Substitutions in a nanobody designed against a bacterial PIN domain toxin

The target is the PIN domain of a bacterial toxin, a fold commonly associated with RNA cleavage. The site is mostly helical and mixes hydrophobic side chains with lysines and polar amides. Every structure and binding effect described here is a computational prediction, not a measurement.

Target sequence: MKYLLDTNICIYFLNQNEKIVNKINKTSAADLAVSIISLAELQFGAFNSQKIKNNSKKITAFQEALEIITLTPAITEKYASIKAELHKTGQPVDDFDLLIGATAIVYDLILVTNNQQHFARMKEVQLENWLE

Starting nanobody: EVQLVESGGGLVQPGGSLRLSCAASGFTVLATTMAWFRQAPGKEREFVAESLPLGATNYGASVVGRFTMSRDDSKNTVYLQMNSLRAEDTAVYYCAAENGVWNEDDYTYWGQGTLVTVSS

Structure prediction before any mutation:
Amino acid sequence: MKYLLDTNICIYFLNQNEKIVNKINKTSAADLAVSIISLAELQFGAFNSQKIKNNSKKITAFQEALEIITLTPAITEKYASIKAELHKTGQPVDDFDLLIGATAIVYDLILVTNNQQHFARMKEVQLENWLE
Amino acid sequence: EVQLVESGGGLVQPGGSLRLSCAASGFTVLATTMAWFRQAPGKEREFVAESLPLGATNYGASVVGRFTMSRDDSKNTVYLQMNSLRAEDTAVYYCAAENGVWNEDDYTYWGQGTLVTVSS
């Protein structure tokens, strides 16, 4: 595993964004991972859609093709440490973003995102933007 | 411009096999739900098979175990291998593609169809 895809990158792939699709096609499936947090967000999107069954089927197929990283005590400790630091400096970040970033840090993965400024406050995260 | 071009239809005897191809352009099949439908004269269009993003497949009850959908991402092409053909498989077969996730439209893009005739 080398890359952790954030939720928006997964959505860009599923909506046929050319740059994201080409990059994923050229990357070994063994090098790609998705956080359980991003999976939850994708599943919410399916249940909040008007075609729940059809969209859930697509998310299940996506989930089965990629490595899903679950939360561990090491990840929650990293999340809590970073959240406490950011809270002390008045720079809060969404909890889901913190958990995704903590997953990337603990697993030593490159976080693929188009929202690099969201994660810039998490200084330990390695970032790439595959839309550029 | 999105285009779907079916090929491989023809006349075949019962118990025979046929392989249909659908060449896609204007989008990438890897990230797209692709499907085969068929329509016999005087009947409604019937779902045959689908390939979900990253390649998982589902089949209609009338063809499961006999038909296999596959794809070649390097050629941007999907296939339908039809085995153990029966007279009731006679139809025009259509390739179709969905337009992404969260869209409320079903299949947006359709090919012109290829005729399969199963007759002794």
């Amino acid at each position: 595993m080398k890359y952790l895809l954030d939720t928006n990158i997964c959505i860009y792939f599923l909506n046929q964004n050319e740059k994201i699709v080409n990059k994923i096609n050229k990357t070994s499936a063994a090098d790609l991972a998705v956080s359980i947090i991003s999976l939850a967000e994708l599943q919410f999107g399916a249940f909040n859609s008007q075609k729940i069954k059809n969209n859930s089927k697509k998310i299940t197929a996506f989930q089965e093709a990629l490595e899903i990283i679950t939360l561990t005590p090491a990840i929650t400790e990293k999340y809590a440490s970073i959240k406490a630091e950011l809270h002390k400096t008045g720079q809060p970040v969404d909890d889901f973003d913190l958990l995704i970033g903590a997953t990337a840090i603990v697993y030593d993965l490159i976080l693929v995102t188009n929202n690099q400024q969201h994660f810039a406050r998490m200084k330990e995260v390695q970032l790439e933007n595959w839309l550029e | 411009e999105v285009q779907l071009v079916e090929s491989g239809g023809g006349l075949v005897q019962p118990g025979g096999s046929l392989r249909l191809s659908c060449a896609a352009s204007g989008f990438t099949v890897l990230a797209t739900t692709m499907a085969w439908f068929r329509q016999a004269p005087g009947k409604e269009r019937e779902f045959v098979a689908e390939s979900l993003p990253l390649g998982a497949t589902n089949y209609g009850a009338s063809v499961v175990g006999r038909f296999t959908m596959s794809r070649d991402d390097s050629k941007n092409t999907v296939y339908l291998q039809m085995n153990s053909l029966r007279a009731e498989d006679t139809a025009v077969y259509y390739c179709a593609a969905e337009n992404g996730v969260w869209n409320e439209d079903d299949y947006t893009y359709w090919g012109q169809g290829t005729l399969v005739t199963v007759s002794s």

Numbering runs sequentially along each chain, without an antibody scheme. In the starting model, the binder's CDR1 lies against target F13, Q16, V21 and N25. CDR2 covers target L14, K57, A61, F62 and A65, and shares F13. CDR3 reaches target K51 and K58 and sets its W102 among target L42, G45, A46, N55 and I59. Each variant is built on the running best, initially this design.

Versus the running best, the E50Y variant is predicted to be a much weaker binder. In CDR2, E50 forms a salt bridge with target K57. Tyrosine removes the charge and adds a bulky ring, and either could matter, but the variant yields no reliable pose to inspect.

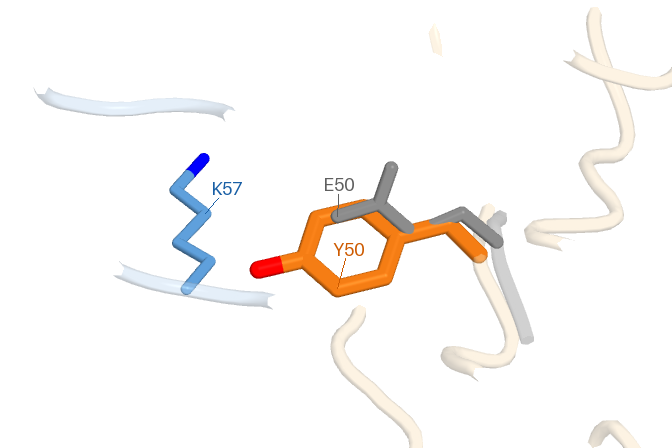
E50Y near target K57, with the old side chain in gray, the new one in orange and target residues in blue. Here and below, any dashes link polar atoms that lie close in one sampled model; the description keeps to bonds found in a majority of the models.

The pair E50D and L52M, both in CDR2, is expected to weaken the complex. D50 keeps the salt bridge to target K57, while M52 retains leucine's contacts with target K57 and A61 and adds K58. Elsewhere, binder L54 picks up target L66, binder N58 meets target K57, and binder V101 loses target K58. These contacts do not explain the decline, and neither substitution can be blamed individually.

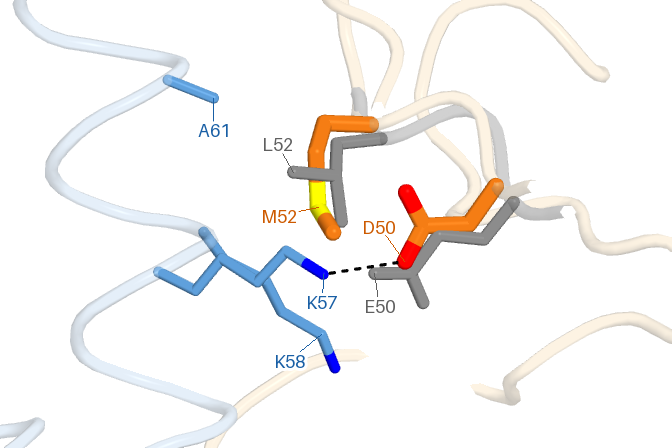
L52M and E50D with target K57, K58 and A61.

In the N99L variant, the predicted interaction with the target is strengthened. This CDR3 asparagine only grazes target Q16, and leucine makes no consistent contact, so the benefit may be indirect. Binder T28 and A31 gain backbone hydrogen bonds to target Q16, and binder L54 reaches target L66, although A31 loses packing against target Q16 and V21, and V101 against target K58. Leucine perhaps helps the loops settle around Q16. N99L joins the running best.

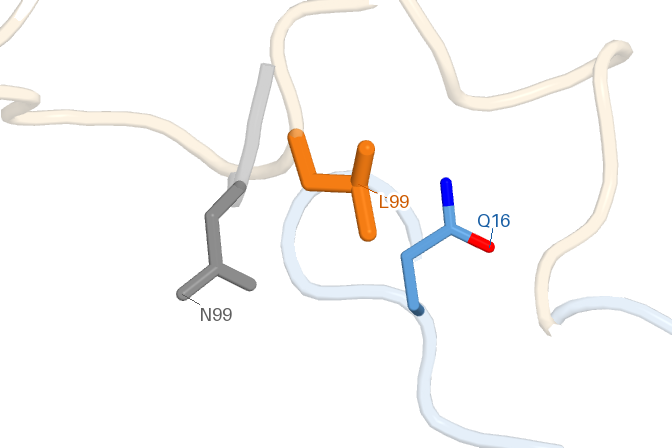
N99L beside target Q16.

The model output for L30Y, in CDR1, is severely impaired binding. Tyrosine touches target F13 and N25 just as leucine does, and binder A31 regains target V21, so no lost contact accounts for the result. The larger, rigid ring may simply fit this surface less well.

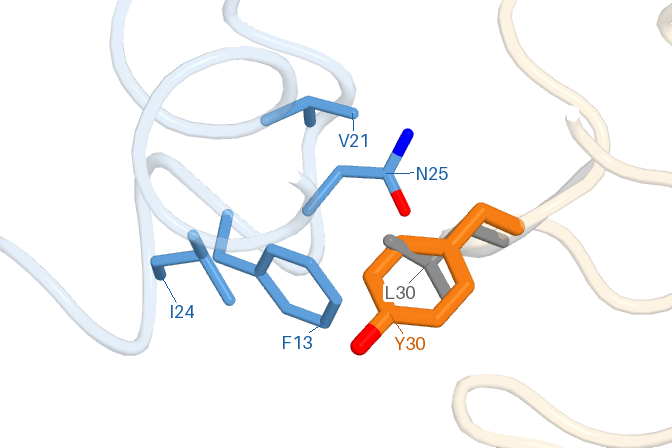
L30Y with target F13, V21, I24 and N25.

As far as predicted binding goes, A31G is highly detrimental. The backbone hydrogen bond from this CDR1 position to target Q16 survives, and binder V101 regains target K58, but the contact with target F13 disappears along with the methyl group. That loss, possibly compounded by glycine's flexibility, is a plausible cause.

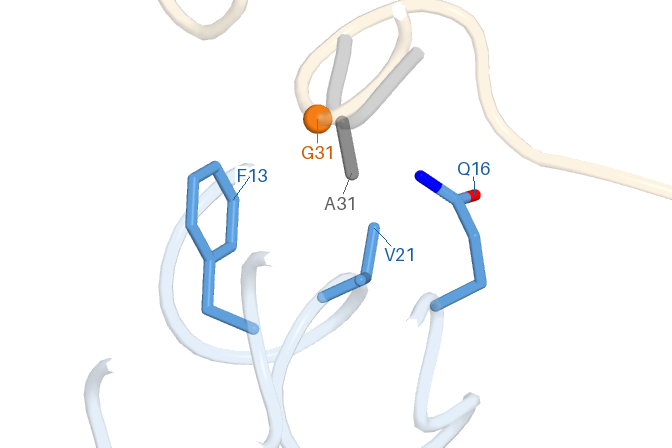
A31G with target F13, Q16 and V21.

The expected effect of T33N is that binding gets much weaker. T33, in CDR1, just brushes target K58, whereas asparagine presses against it. Closer contact need not be favorable, and the longer amide could crowd the lysine or lack a good hydrogen-bonding partner.

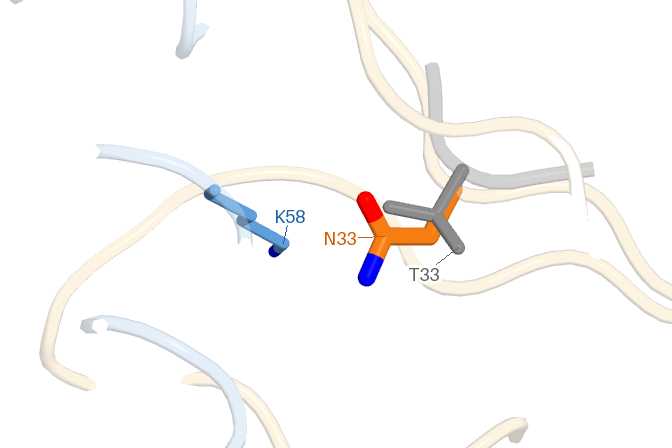
T33N next to target K58.

Compared with the running best, the L52I variant is computed to be a far weaker binder. Leucine at this CDR2 position rests against target K57 and A61, while the isoleucine variant cannot be placed with confidence. The two residues are equal in size and similarly hydrophobic, so branching closer to the backbone may be the problem.

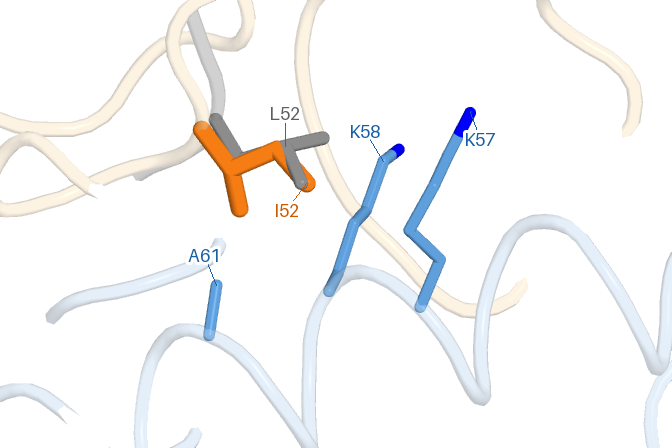
L52I with target K57, K58 and A61.

T33S is expected to leave the complex about as stable as before. Serine, like threonine, makes only glancing contact with target K58. Taken with T33N, this suggests that the methyl group is dispensable but room is limited. The running best keeps T33.

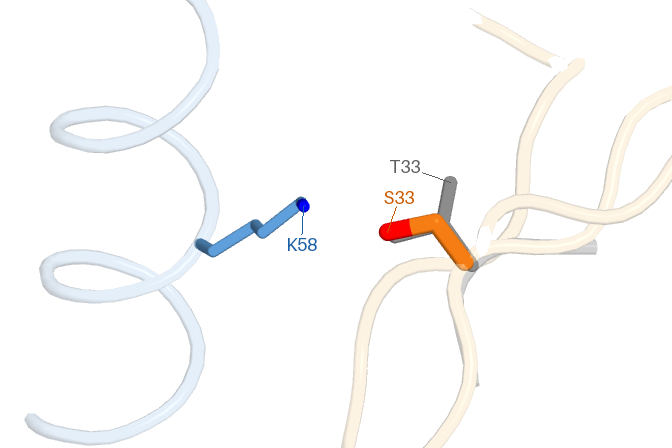
T33S next to target K58.

In the L54Y variant, the modelled interaction is greatly weakened. Binder L54, in CDR2, sits in a hydrophobic patch made of target F13, F62, A65 and L66. Tyrosine loses F62 and extends to target I24 and A29 while keeping the others. It seems to trade a snug fit for a longer reach, and may bring its hydroxyl into nonpolar surroundings.

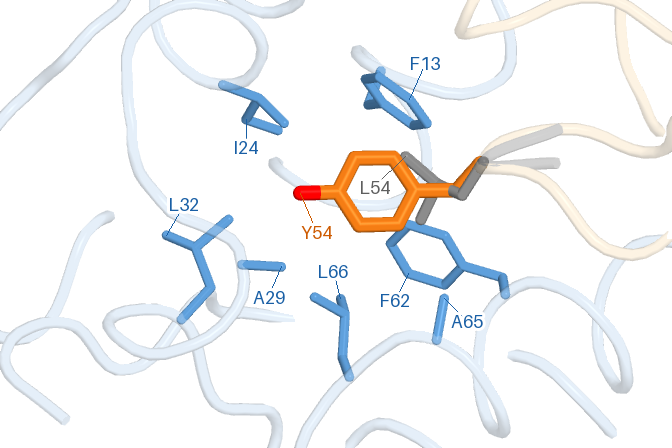
L54Y with target F13, I24, A29, L32, F62, A65 and L66.

For E98S with G100S, both in CDR3, the model indicates strongly impaired binding. E98 provides a salt bridge to target K58 and a hydrogen bond to target N54, whereas S98 only hydrogen-bonds to K58. S100 preserves glycine's backbone hydrogen bond to K58. The lost charge pair is a reasonable suspect, but replacing glycine could also strain the loop, and this variant cannot separate the two.

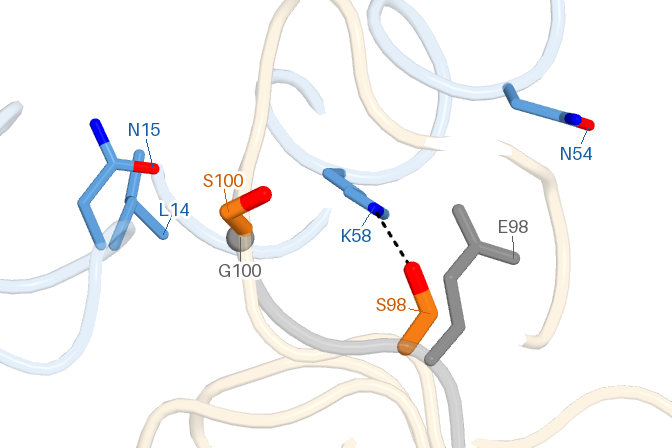
G100S and E98S with target L14, N15, N54 and K58.

For predicted binding, combining T32L with E104S is detrimental. In CDR1, leucine replaces threonine's hydrogen bond to target Q16 with simple packing, and binder A31 loses its backbone hydrogen bond to the same residue. In CDR3, position 104 gives up target Q50 and forms hydrogen bonds to target K58 and, through the backbone, K51. Binder V101 also regains K58. The loss of polar contacts around Q16 may outweigh these gains, though neither substitution is tested alone.

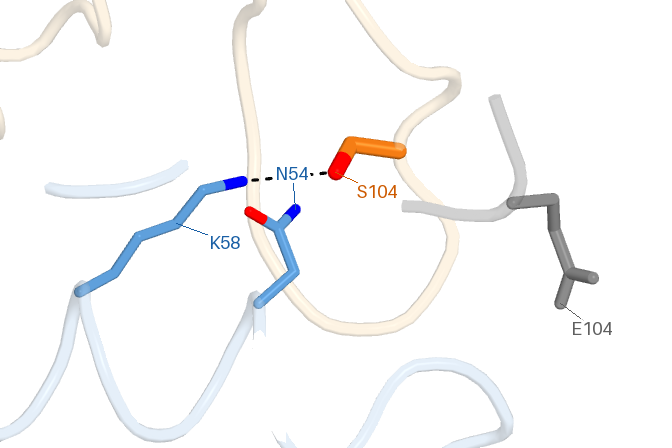
E104S near target N54 and K58, with the old binder superimposed on the new pose.

The predicted effect of V101I, in CDR3, is stronger binding. Isoleucine keeps valine's contact with target L14 and its backbone hydrogen bond to target N15, and also reaches target K58 and I59. Its extra carbon presumably fills a little hydrophobic space while preserving the branching near the backbone. V101I is carried forward alongside N99L.

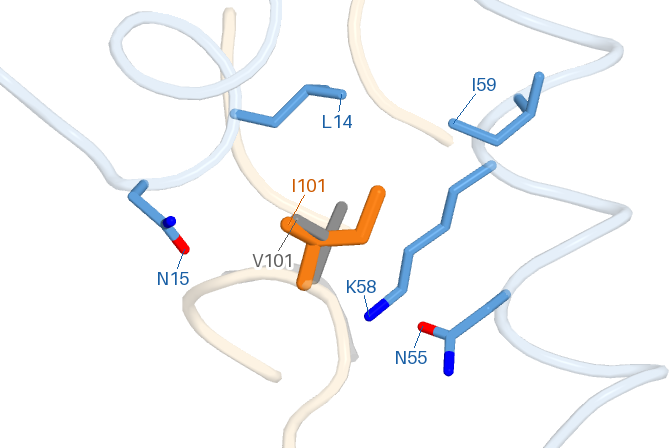
V101I with target L14, N15, N55, K58 and I59.

Against the running best, the A31M variant is predicted to bind far more weakly. Alanine touches target F13 and forms a backbone hydrogen bond to target Q16, but methionine gives no trustworthy pose. Together with A31G, this suggests a space that suits a methyl group and cannot take a long side chain.

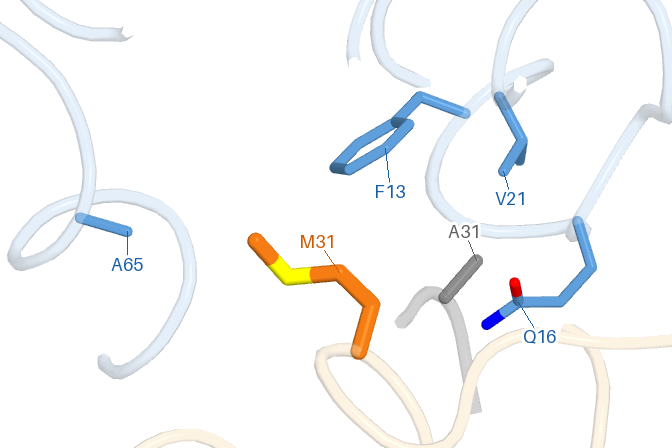
A31M with target F13, Q16, V21 and A65.

W102L is expected to weaken the complex greatly. Leucine at this CDR3 position retains target G45, A46 and N55, including the backbone hydrogen bond to N55, and picks up target I11. However, it loses target L42 and I59, and binder E98 loses its salt bridge to target K58. The broad indole apparently fills this pocket, and perhaps steadies the loop, in a way leucine cannot.

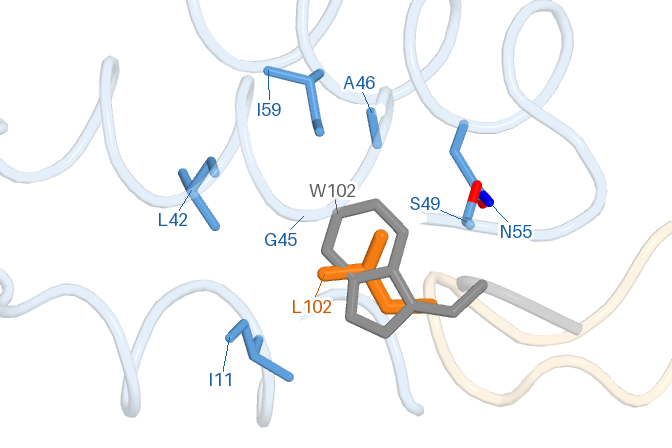
W102L with target I11, L42, G45, A46, S49, N55 and I59.

In the variant combining A56L and E104Y, the predicted interaction is strengthened. In CDR2, A56 scarcely reaches target A61, while leucine lies across target T60, A61 and E64. In CDR3, Y104 gives up target Q50, keeps the backbone hydrogen bond to target K51, lies against target K51, N55 and K58, and hydrogen-bonds to N55. Aromatic rings pair well with the hydrocarbon stems of lysines. Binder W102 also gains target I11, while E98 loses its hydrogen bond to target N54. Either substitution or both could be responsible, and both are kept.

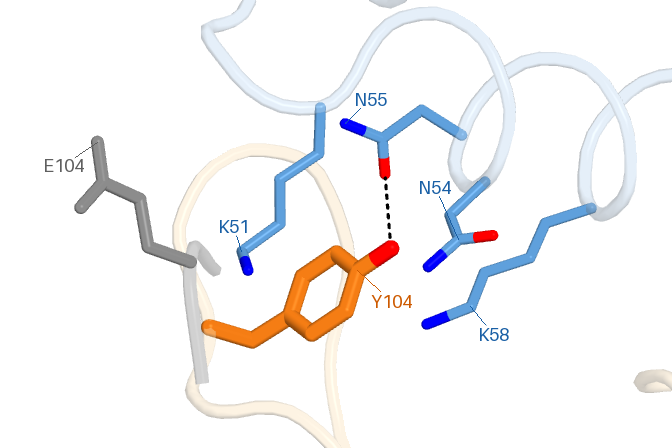
E104Y with target K51, N54, N55 and K58, with the old binder superimposed on the new pose.

The best design overall carries A56L, N99L, V101I and E104Y. It has a confidently modelled interface and is predicted to bind far better than the start. In this model, binder L99 does touch target Q16, and I101 contacts target N55 in place of I59.

Final nanobody: EVQLVESGGGLVQPGGSLRLSCAASGFTVLATTMAWFRQAPGKEREFVAESLPLGLTNYGASVVGRFTMSRDDSKNTVYLQMNSLRAEDTAVYYCAAELGIWNYDDYTYWGQGTLVTVSS

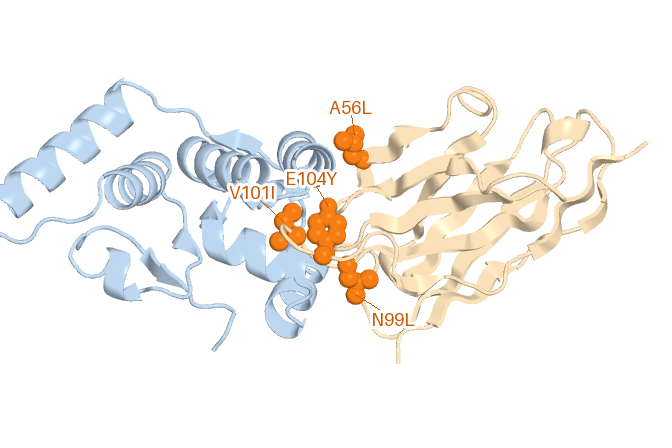
The final complex, with the target in pale blue, the binder in pale orange and side chains that differ from the start as orange spheres.

Against this target, the predictions favor closely fitted hydrophobic side chains supported by polar contacts. On the binder, that means tryptophan at 102 for the pocket around target L42 and I59, isoleucine at 101 against target L14, and leucine at 30 and 54 with alanine at 31 around target F13. Leucine is also preferred at 52, beside target K57 and A61, and at 99. The favored design retains salt bridges from binder E50, E98 and D106 to target K57, K58 and K51, respectively, along with CDR1 hydrogen bonds to target Q16. Binder L56 and Y104 extend the interface, with support only as a pair.

The predictions argue against tyrosine at binder positions 30, 50 and 54, isoleucine at 52, glycine or methionine at 31, and leucine at 102. Position 33 is best kept small, as threonine or serine. Throughout, fit appears to matter more than simply touching more of the target.